# Fitting a helical minibinder to hydroxyquinol 1,2-dioxygenase

This site on hydroxyquinol 1,2-dioxygenase from Acinetobacter mixes aromatic and aliphatic side chains with amides and backbone polar groups, spread over strands, loops and helices. The chemical problem is to cover the greasy parts without stranding polar groups that would otherwise hydrogen bond to water. The binder here is a 71-residue miniprotein.

Target sequence: MSAYTTKLGSLENYEKGSIQIIQGEATNYAFSNIFEVAAMSKPYEKTVVGMNLKFVIESVLAEGQSAWYTASHDEFVIVMDGEVRVDYLKLNDPIISQDQEGTHLAGERPDGVPMGYVVLKKGHQAILPVGSAYRFEASKKSVMLIQTIKGPLSVEKWNDICIK

Starting binder: SSEEKLKLREEVIEAFEKGELREFLKSLSKEDRNVAITQVILYAFYEKSDEEGFDFQKFLKYIAKIMKDLD

Predicted starting complex, target first:
């Protein structure tokens, strides 16, 4: 790839990451700002800001206590602004099957034992490991970026978040 | 504006490829820094994840360290 082509492959490869470049020009590419996306989201709404095949990056406003979540694979979270506590349970038995992809609700009282917590400040990250249920809590509005697989809780609202 | 954000994306990607990302991000206002961080994360996610030797999680840890240091 030469220095004279876009890094996004706009002329020859518009399907990379499932986000299409409108009209083939980089200047038509819709940008998102993860902080603005979180600001206009409901707490813990998992808005997709990047998608590459089945993998997604989601921008999430953390405020108050979330539901319990689980996935059949590892997920990763980084706090981009604010401070978020993550509580973990080691599940006694899987709540979802191995072939159910992405983040799922784990119920109000997941059947598991406490396996610790972390407090993530700006720039801190944690693994959300397979075999666990996890729950977020933030006393002030905070912004998280979550890397996971697209699932039933993933929200695609490209028209609302892209800068035109 | 979209044009300003697109230019900022080009600049942060160039800084990243030159090994100058920390210095570039330090030079920005908080608002511009937030946009640049978003864009370089998306760039790495879309363009670098398939490259041999690139580790996206290690990249996120690197971004996290820069963000913490610039606080």
């Amino acid at each position: 790839m030469s220095a004279y082509t876009t890094k996004l492959g706009s002329l020859e490869n518009y399907e990379k990451g499932s986000i299409q470049i409108i009209q083939g020009e980089a200047t038509n590419y819709a940008f998102s700002n993860i902080f603005e996306v979180a600001a206009m989201s409901k707490p813990y709404e998992k808005t997709v800001v990047g998608m590459n095949l089945k993998f997604v990056i989601e921008s999430v406003l953390a405020e108050g206590q979330s539901a319990w979540y689980t996935a059949s694979h590892d997920e990763f979270v980084i706090v981009m602004d604010g401070e978020v506590r993550v509580d973990y349970l080691k599940l006694n038995d899987p709540i979802i099957s191995q072939d159910q992809e992405g983040t799922h609700l784990a119920g109000e009282r997941p059947d598991g034992v406490p396996m610790g917590y972390v407090v993530l400040k700006k720039g801190h990250q944690a693994i959300l490991p397979v075999g666990s249920a996890y729950r977020f809590e933030a006393s002030k509005k905070s912004v998280m970026l979550i890397q996971t697989i697209k699932g039933p809780l993933s929200v695609e609202k490209w028209n609302d978040i892209c800068i035109k | 504006s979209s044009e300003e954000k697109l230019k900022l994306r080009e600049e942060v990607i160039e800084a990243f490829e030159k090994g100058e990302l920390r210095e570039f991000l330090k030079s920005l206002s908080k608002e511009d820094r937030n946009v640049a961080i978003t864009q370089v994360i998306l760039y790495a996610f879309y363009e670098k994840s398939d490259e041999e030797g690139f580790d996206f999680q290690k990249f996120l840890k690197y971004i996290a360290k820069i963000m913490k240091d610039l606080d």

All structures and changes in binding are predictions, not measurements. Each trial is made on the running best and compared with it. Target residues are labelled as such, and all others belong to the binder.

## Trial 1: S2R + T38S

S2R + T38S is predicted to bind better and becomes the running best. In helix 1, arginine trades serine's hydrogen bond to the target K164 backbone for one to target T27, and lies against target I163 and K164. In helix 3, S38 gives up contact with target S32 but hydrogen bonds to the target I34 backbone. Dropping threonine's methyl may permit a closer approach, though either edit could be responsible.

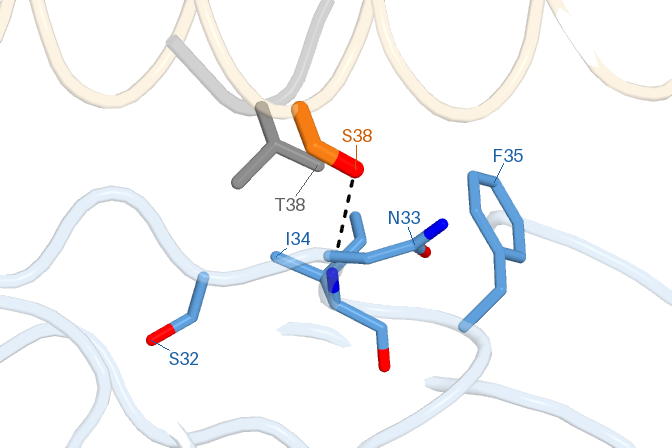
T38S beside target S32, N33 and I34, with the old side chain gray, the new one orange and target residues blue. These views use one predicted model apiece and draw its polar contacts as dashes; the text follows the consensus of the predictions, so the two can differ.

## Trial 2: N34I

N34I is predicted to bind much worse. N34, in helix 3, rests against target F35, whereas the isoleucine variant cannot be placed reliably. An aromatic neighbor apparently does not guarantee that a branched hydrophobic residue fits.

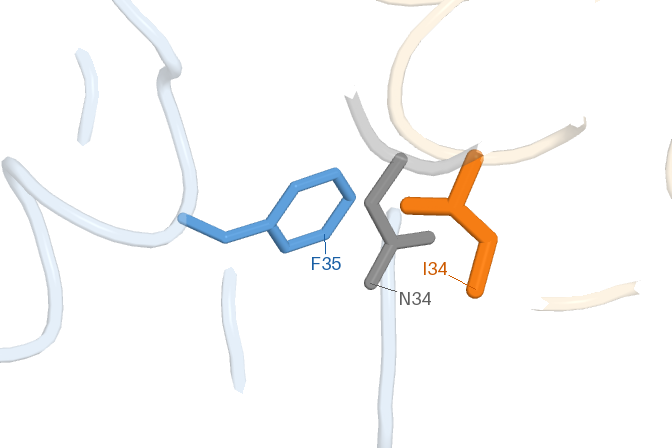
N34I next to target F35.

## Trial 3: F45L + F56M

With F45L + F56M, the design is predicted to bind worse. F45, in helix 3, spans target G50, M51, N52, F55, V56 and I57, while leucine reaches only target G50, M51 and F55. In helix 4, position 56 switches from target I57 to target F55. Uncovering that strand surface plausibly costs more than a new hydrogen bond from S49 to target N52 repays.

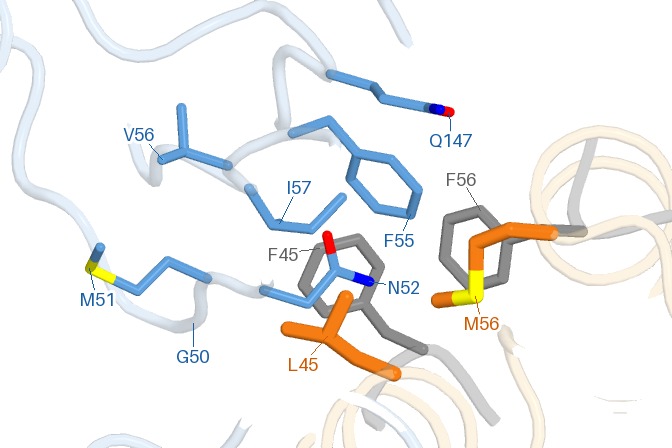
F45L + F56M among target G50, M51, F55 and I57.

## Trial 4: K68M

K68M is predicted to bind about as well and is not kept. The helix 4 lysine has no stable partner, and methionine reaches target G123. Touching a glycine probably buries too little surface to matter.

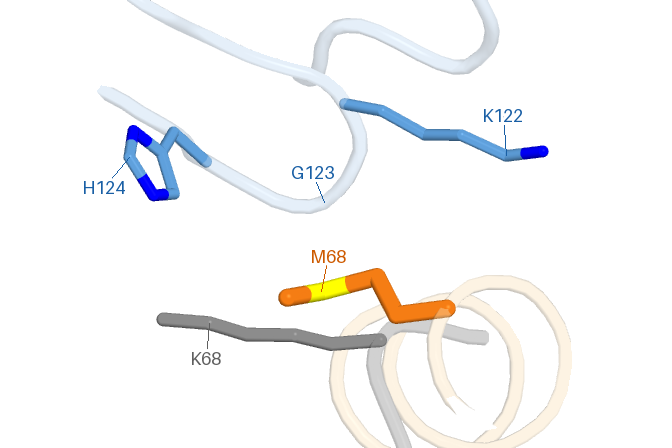
K68M near target K122, G123 and H124.

## Trial 5: K61R + A64L

The helix 4 pair K61R + A64L is predicted to bind worse. Leucine keeps alanine's contact with target G123 and adds target I78 and Q125. However, R61 only grazes target Q125, where lysine packs, and R2 leaves target I163. The larger residues may compete for room around target Q125.

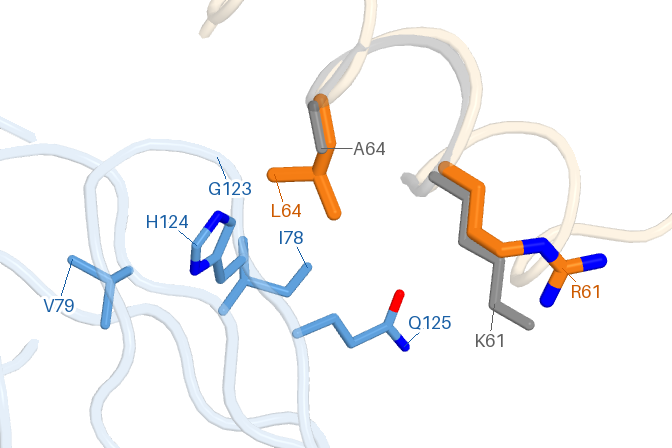
K61R + A64L beside target I78, G123 and Q125.

## Trial 6: E47N

E47N leaves predicted binding essentially unchanged, so glutamate stays. Neither side chain holds a lasting target contact from this loop position, which may be why the charge matters little.

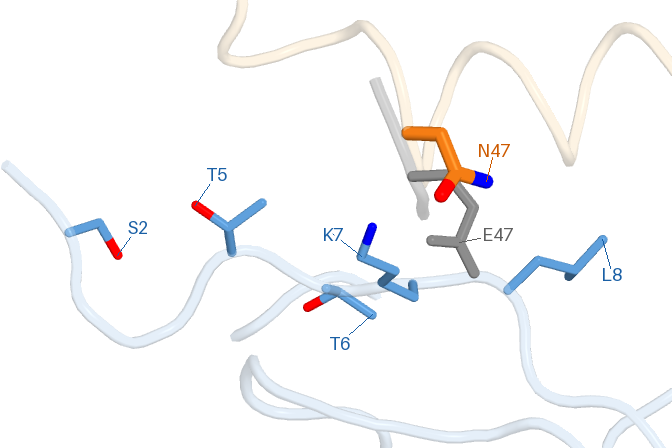
E47N with target T5, T6 and K7.

## Trial 7: K5L + Y46M

K5L + Y46M is predicted to bind about the same and is set aside. Either residue at helix 1 position 5 touches target I163. In the loop, M46 retains target I19 and Y29 and adds target F31, but loses tyrosine's packing and backbone hydrogen bond with target M51. New F45 contacts with target N52 and Q147 may compensate.

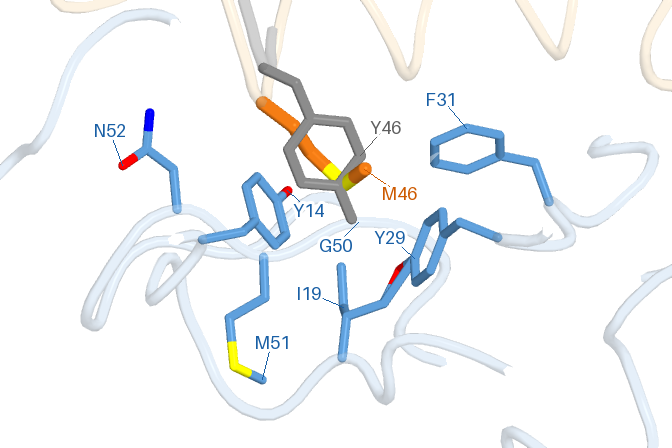
Y46M among target I19, Y29, F31 and M51.

## Trial 8: R2N + S38W

R2N + S38W is predicted to bind much worse. N2 keeps only target I163. Tryptophan reaches target V49 and I57 and bonds to the backbone of target S32 instead of target I34. The binder shifts, suggesting that the ring makes room by displacing it, though losing arginine may also hurt.

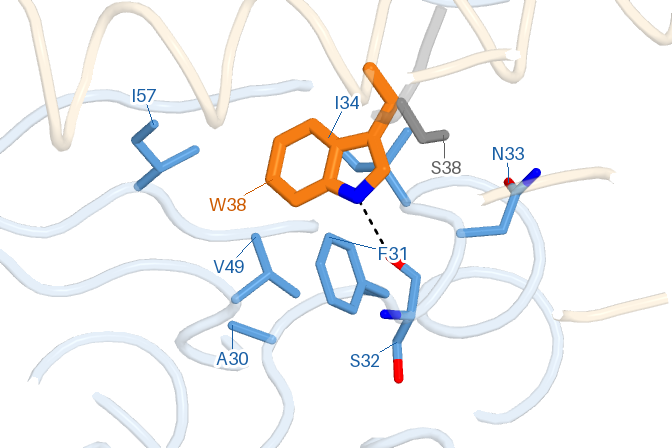
S38W among target S32, I34, V49 and I57.

## Trial 9: Y46L

Predicted binding is little changed by Y46L, and tyrosine stays. Leucine merely brushes target L8, M51 and N52, giving up the packing on target I19 and Y29 and the bond to target M51. Those contacts seem dispensable, or are offset by a new hydrogen bond from the F45 backbone to target N52.

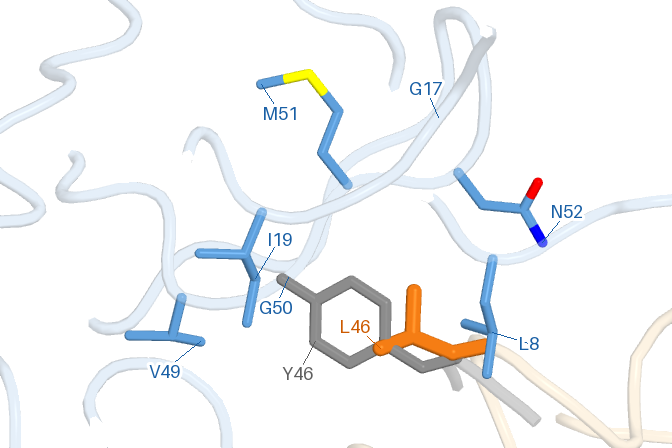
Y46L near target L8, I19, M51 and N52.

## Trial 10: L42I + E47P

L42I + E47P is predicted to bind better, and both edits carry forward. Position 42, in helix 3, still meets target F31, and position 47 still has no steady partner. Nearby, F45 gains target Q147 and a backbone hydrogen bond to target N52, while Y46 gains target N52 but loses target Y29 and its bond to target M51. Proline may stiffen the loop, or isoleucine's branching may adjust the helix, but the trial cannot separate them.

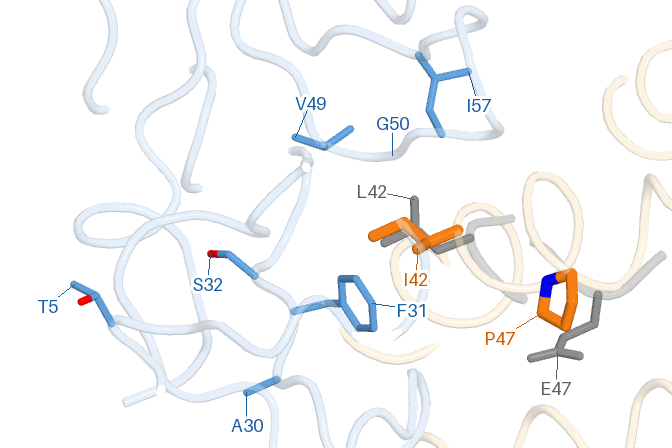
L42I + E47P with target A30, F31 and V49.

## Trial 11: S38L + Q39Y

The S38L + Q39Y variant is predicted to bind much worse. S38 and Q39 hydrogen bond to the backbone of target I34 and F31, respectively, and the variant has no dependable bound model. Bulkier side chains may obstruct this close polar fit.

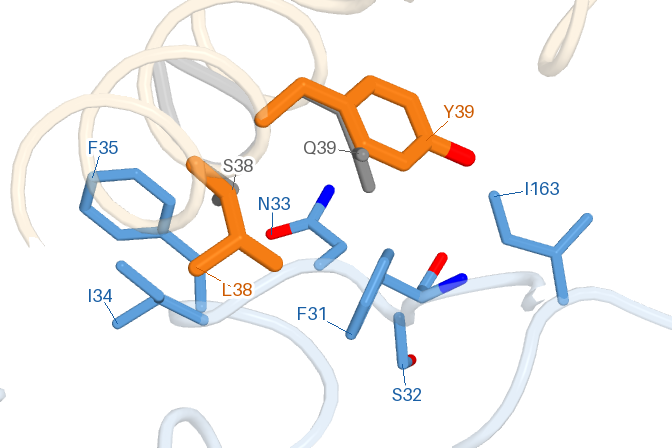
S38L + Q39Y laid onto the earlier design's pose, beside target F31, N33 and I34.

## Trial 12: M67Q

M67Q is predicted to bind much worse. The helix 4 methionine lies against target M80, whereas glutamine contacts target K122 instead. The side chains are similar in length, so the likely cost is lost hydrophobic packing.

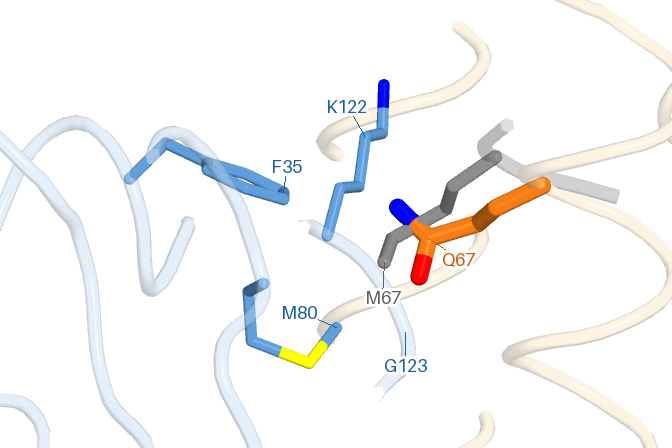
M67Q near target M80 and K122.

## Trial 13: S38V

On its own, S38V is predicted to bind far worse. No reliable placement emerges. Valine is small, but it branches near the backbone and lacks the hydroxyl that bonds to target I34, and both differences could matter.

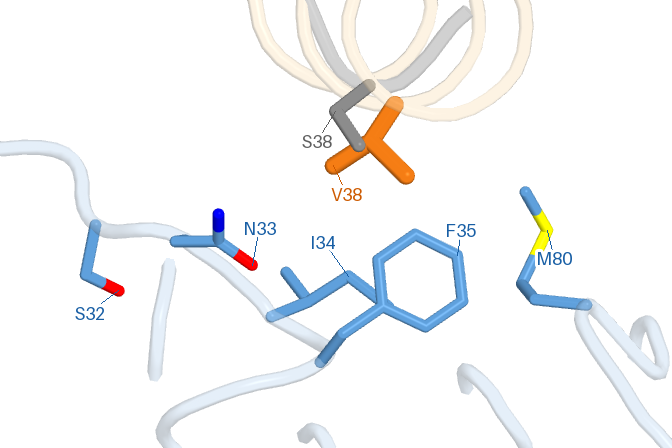
S38V beside target N33 and I34.

## Trial 14: S38T + I42L

Restoring two starting residues with S38T + I42L gives a design predicted to bind much worse. L42 keeps target F31 and adds target V49. T38 still touches target N33 and I34, but the hydrogen bond disappears, as does I41's contact with target I34. This suggests that a hydroxyl needs the proper geometry, although neither edit is isolated.

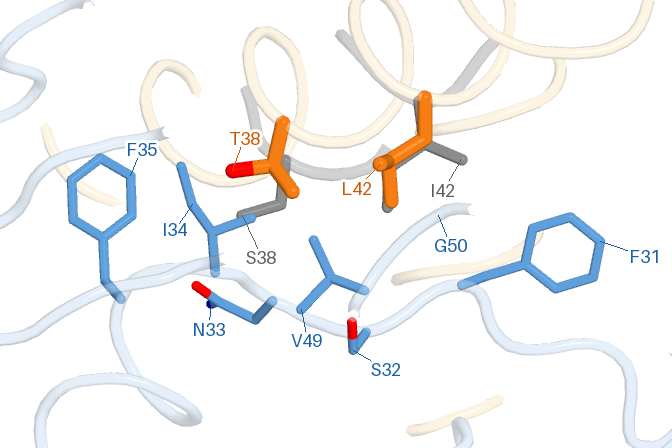
S38T + I42L among target F31, N33, I34 and V49.

## Trial 15: F45L + Y46M

F45L + Y46M is predicted to bind much worse. L45 keeps its backbone hydrogen bond to target N52 but loses target F55, V56 and Q147, while position 46 moves from target N52 to target I19. Given the earlier tolerance at 46, losing the F45 ring is the likelier cause.

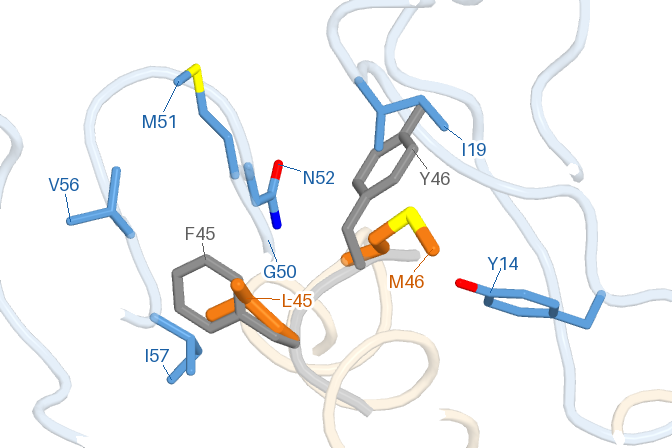
F45L + Y46M near target I19, M51, N52 and I57, with the old binder laid onto the new pose.

## Trial 16: I42V + K61Y

With I42V + K61Y, the binder is predicted to bind far worse. The shorter valine loses target F31 and only skims target A30 and V49. Y61 lacks even lysine's light touch on target Q125. The binder moves, and the hydrogen bonds from S49 and D50 to target N52 vanish, perhaps because helix 3 is less well supported.

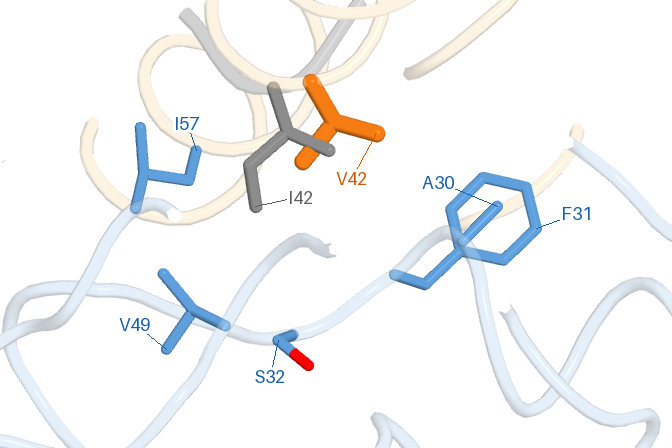
I42V beside target A30, F31 and V49.

## Trial 17: N34F + Q39Y

N34F + Q39Y is predicted to bind much worse. F34 still meets target F35, but Y39 rests on target A30 in place of glutamine's bond to the target F31 backbone. The binder repositions, separating A64 from target G123 and M67 from target M80. Bulk on helix 3 seemingly disturbs helix 4 too.

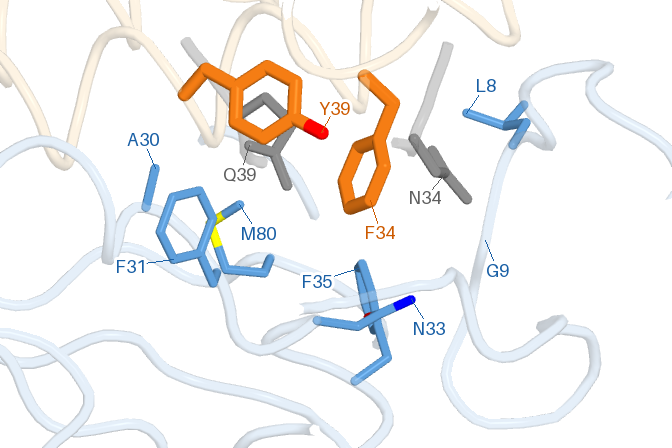
N34F + Q39Y with target A30, F31 and F35.

## Trial 18: V35L

V35L is predicted to bind better and joins the running best. From helix 3, valine scarcely reaches target N33, while leucine settles against it, probably filling a gap. L6 also gains target F31, and R2 hydrogen bonds to target N28. These gains appear to outweigh E31 approaching the similarly charged target E36.

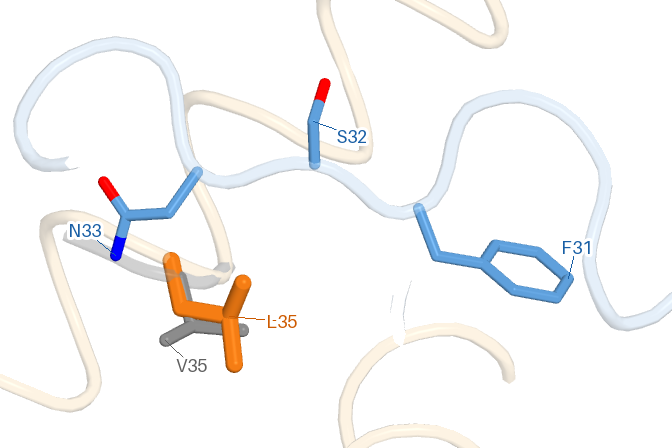
V35L beside target F31, S32 and N33.

## Trial 19: S38F

S38F is predicted to bind much worse. The variant has no trustworthy bound arrangement. Phenylalanine cannot make serine's hydrogen bond to target I34 and is probably too large for the space.

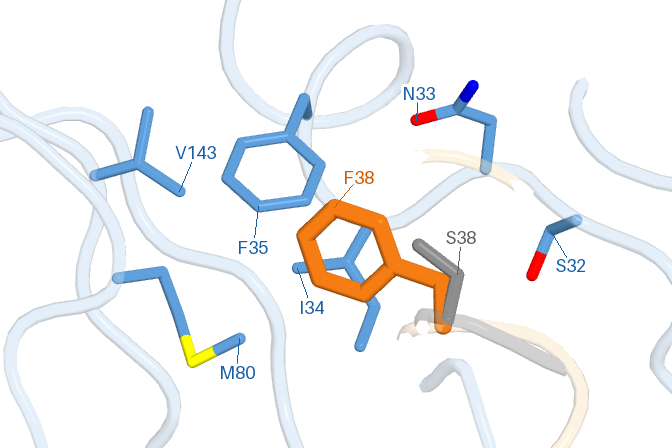
S38F laid onto the earlier design's pose, near target N33, I34 and F35.

## The overall best design

The best design comes from trial 18, carries S2R + V35L + T38S + L42I + E47P, and is predicted to bind much better than the start, with a confidently modelled interface.

Final binder: SREEKLKLREEVIEAFEKGELREFLKSLSKEDRNLAISQVIIYAFYPKSDEEGFDFQKFLKYIAKIMKDLD

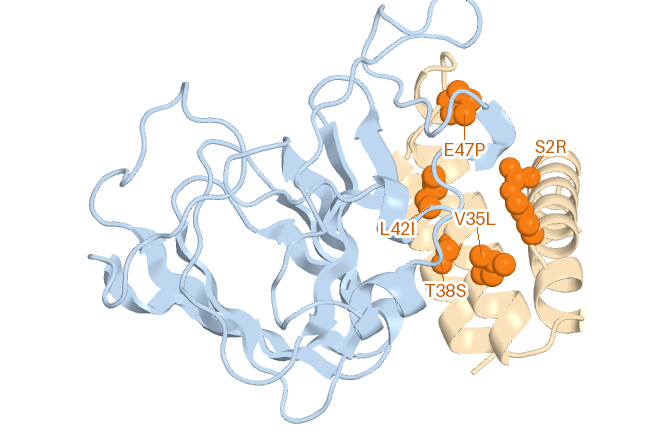
The final complex, with the target pale blue, the binder pale orange and side chains differing from the start as orange spheres.

## What this target wants

The predictions favor a close, partly polar fit between helix 3 and target residues 30 to 35. The clearest preference is serine at 38, bonded to the target I34 backbone. Around it they favor N34 against target F35, leucine at 35 reaching target N33 and, on evidence from paired edits, Q39 bonded to the target backbone and isoleucine at 42.

Hydrophobic coverage is favored from F45, whose ring spreads across the target strands, and from M67 on target M80. R2 and P47 accompany predicted gains, but neither is tested alone. Positions 5, 46 and 68 tolerate the replacements tried.

The predictions argue against branching or bulk at 38, large hydrophobic residues at 34 and 39, smaller ones at 42 and 45, and a polar amide at 67. Extra contacts are also a poor guide when the whole binder has to shift to make them.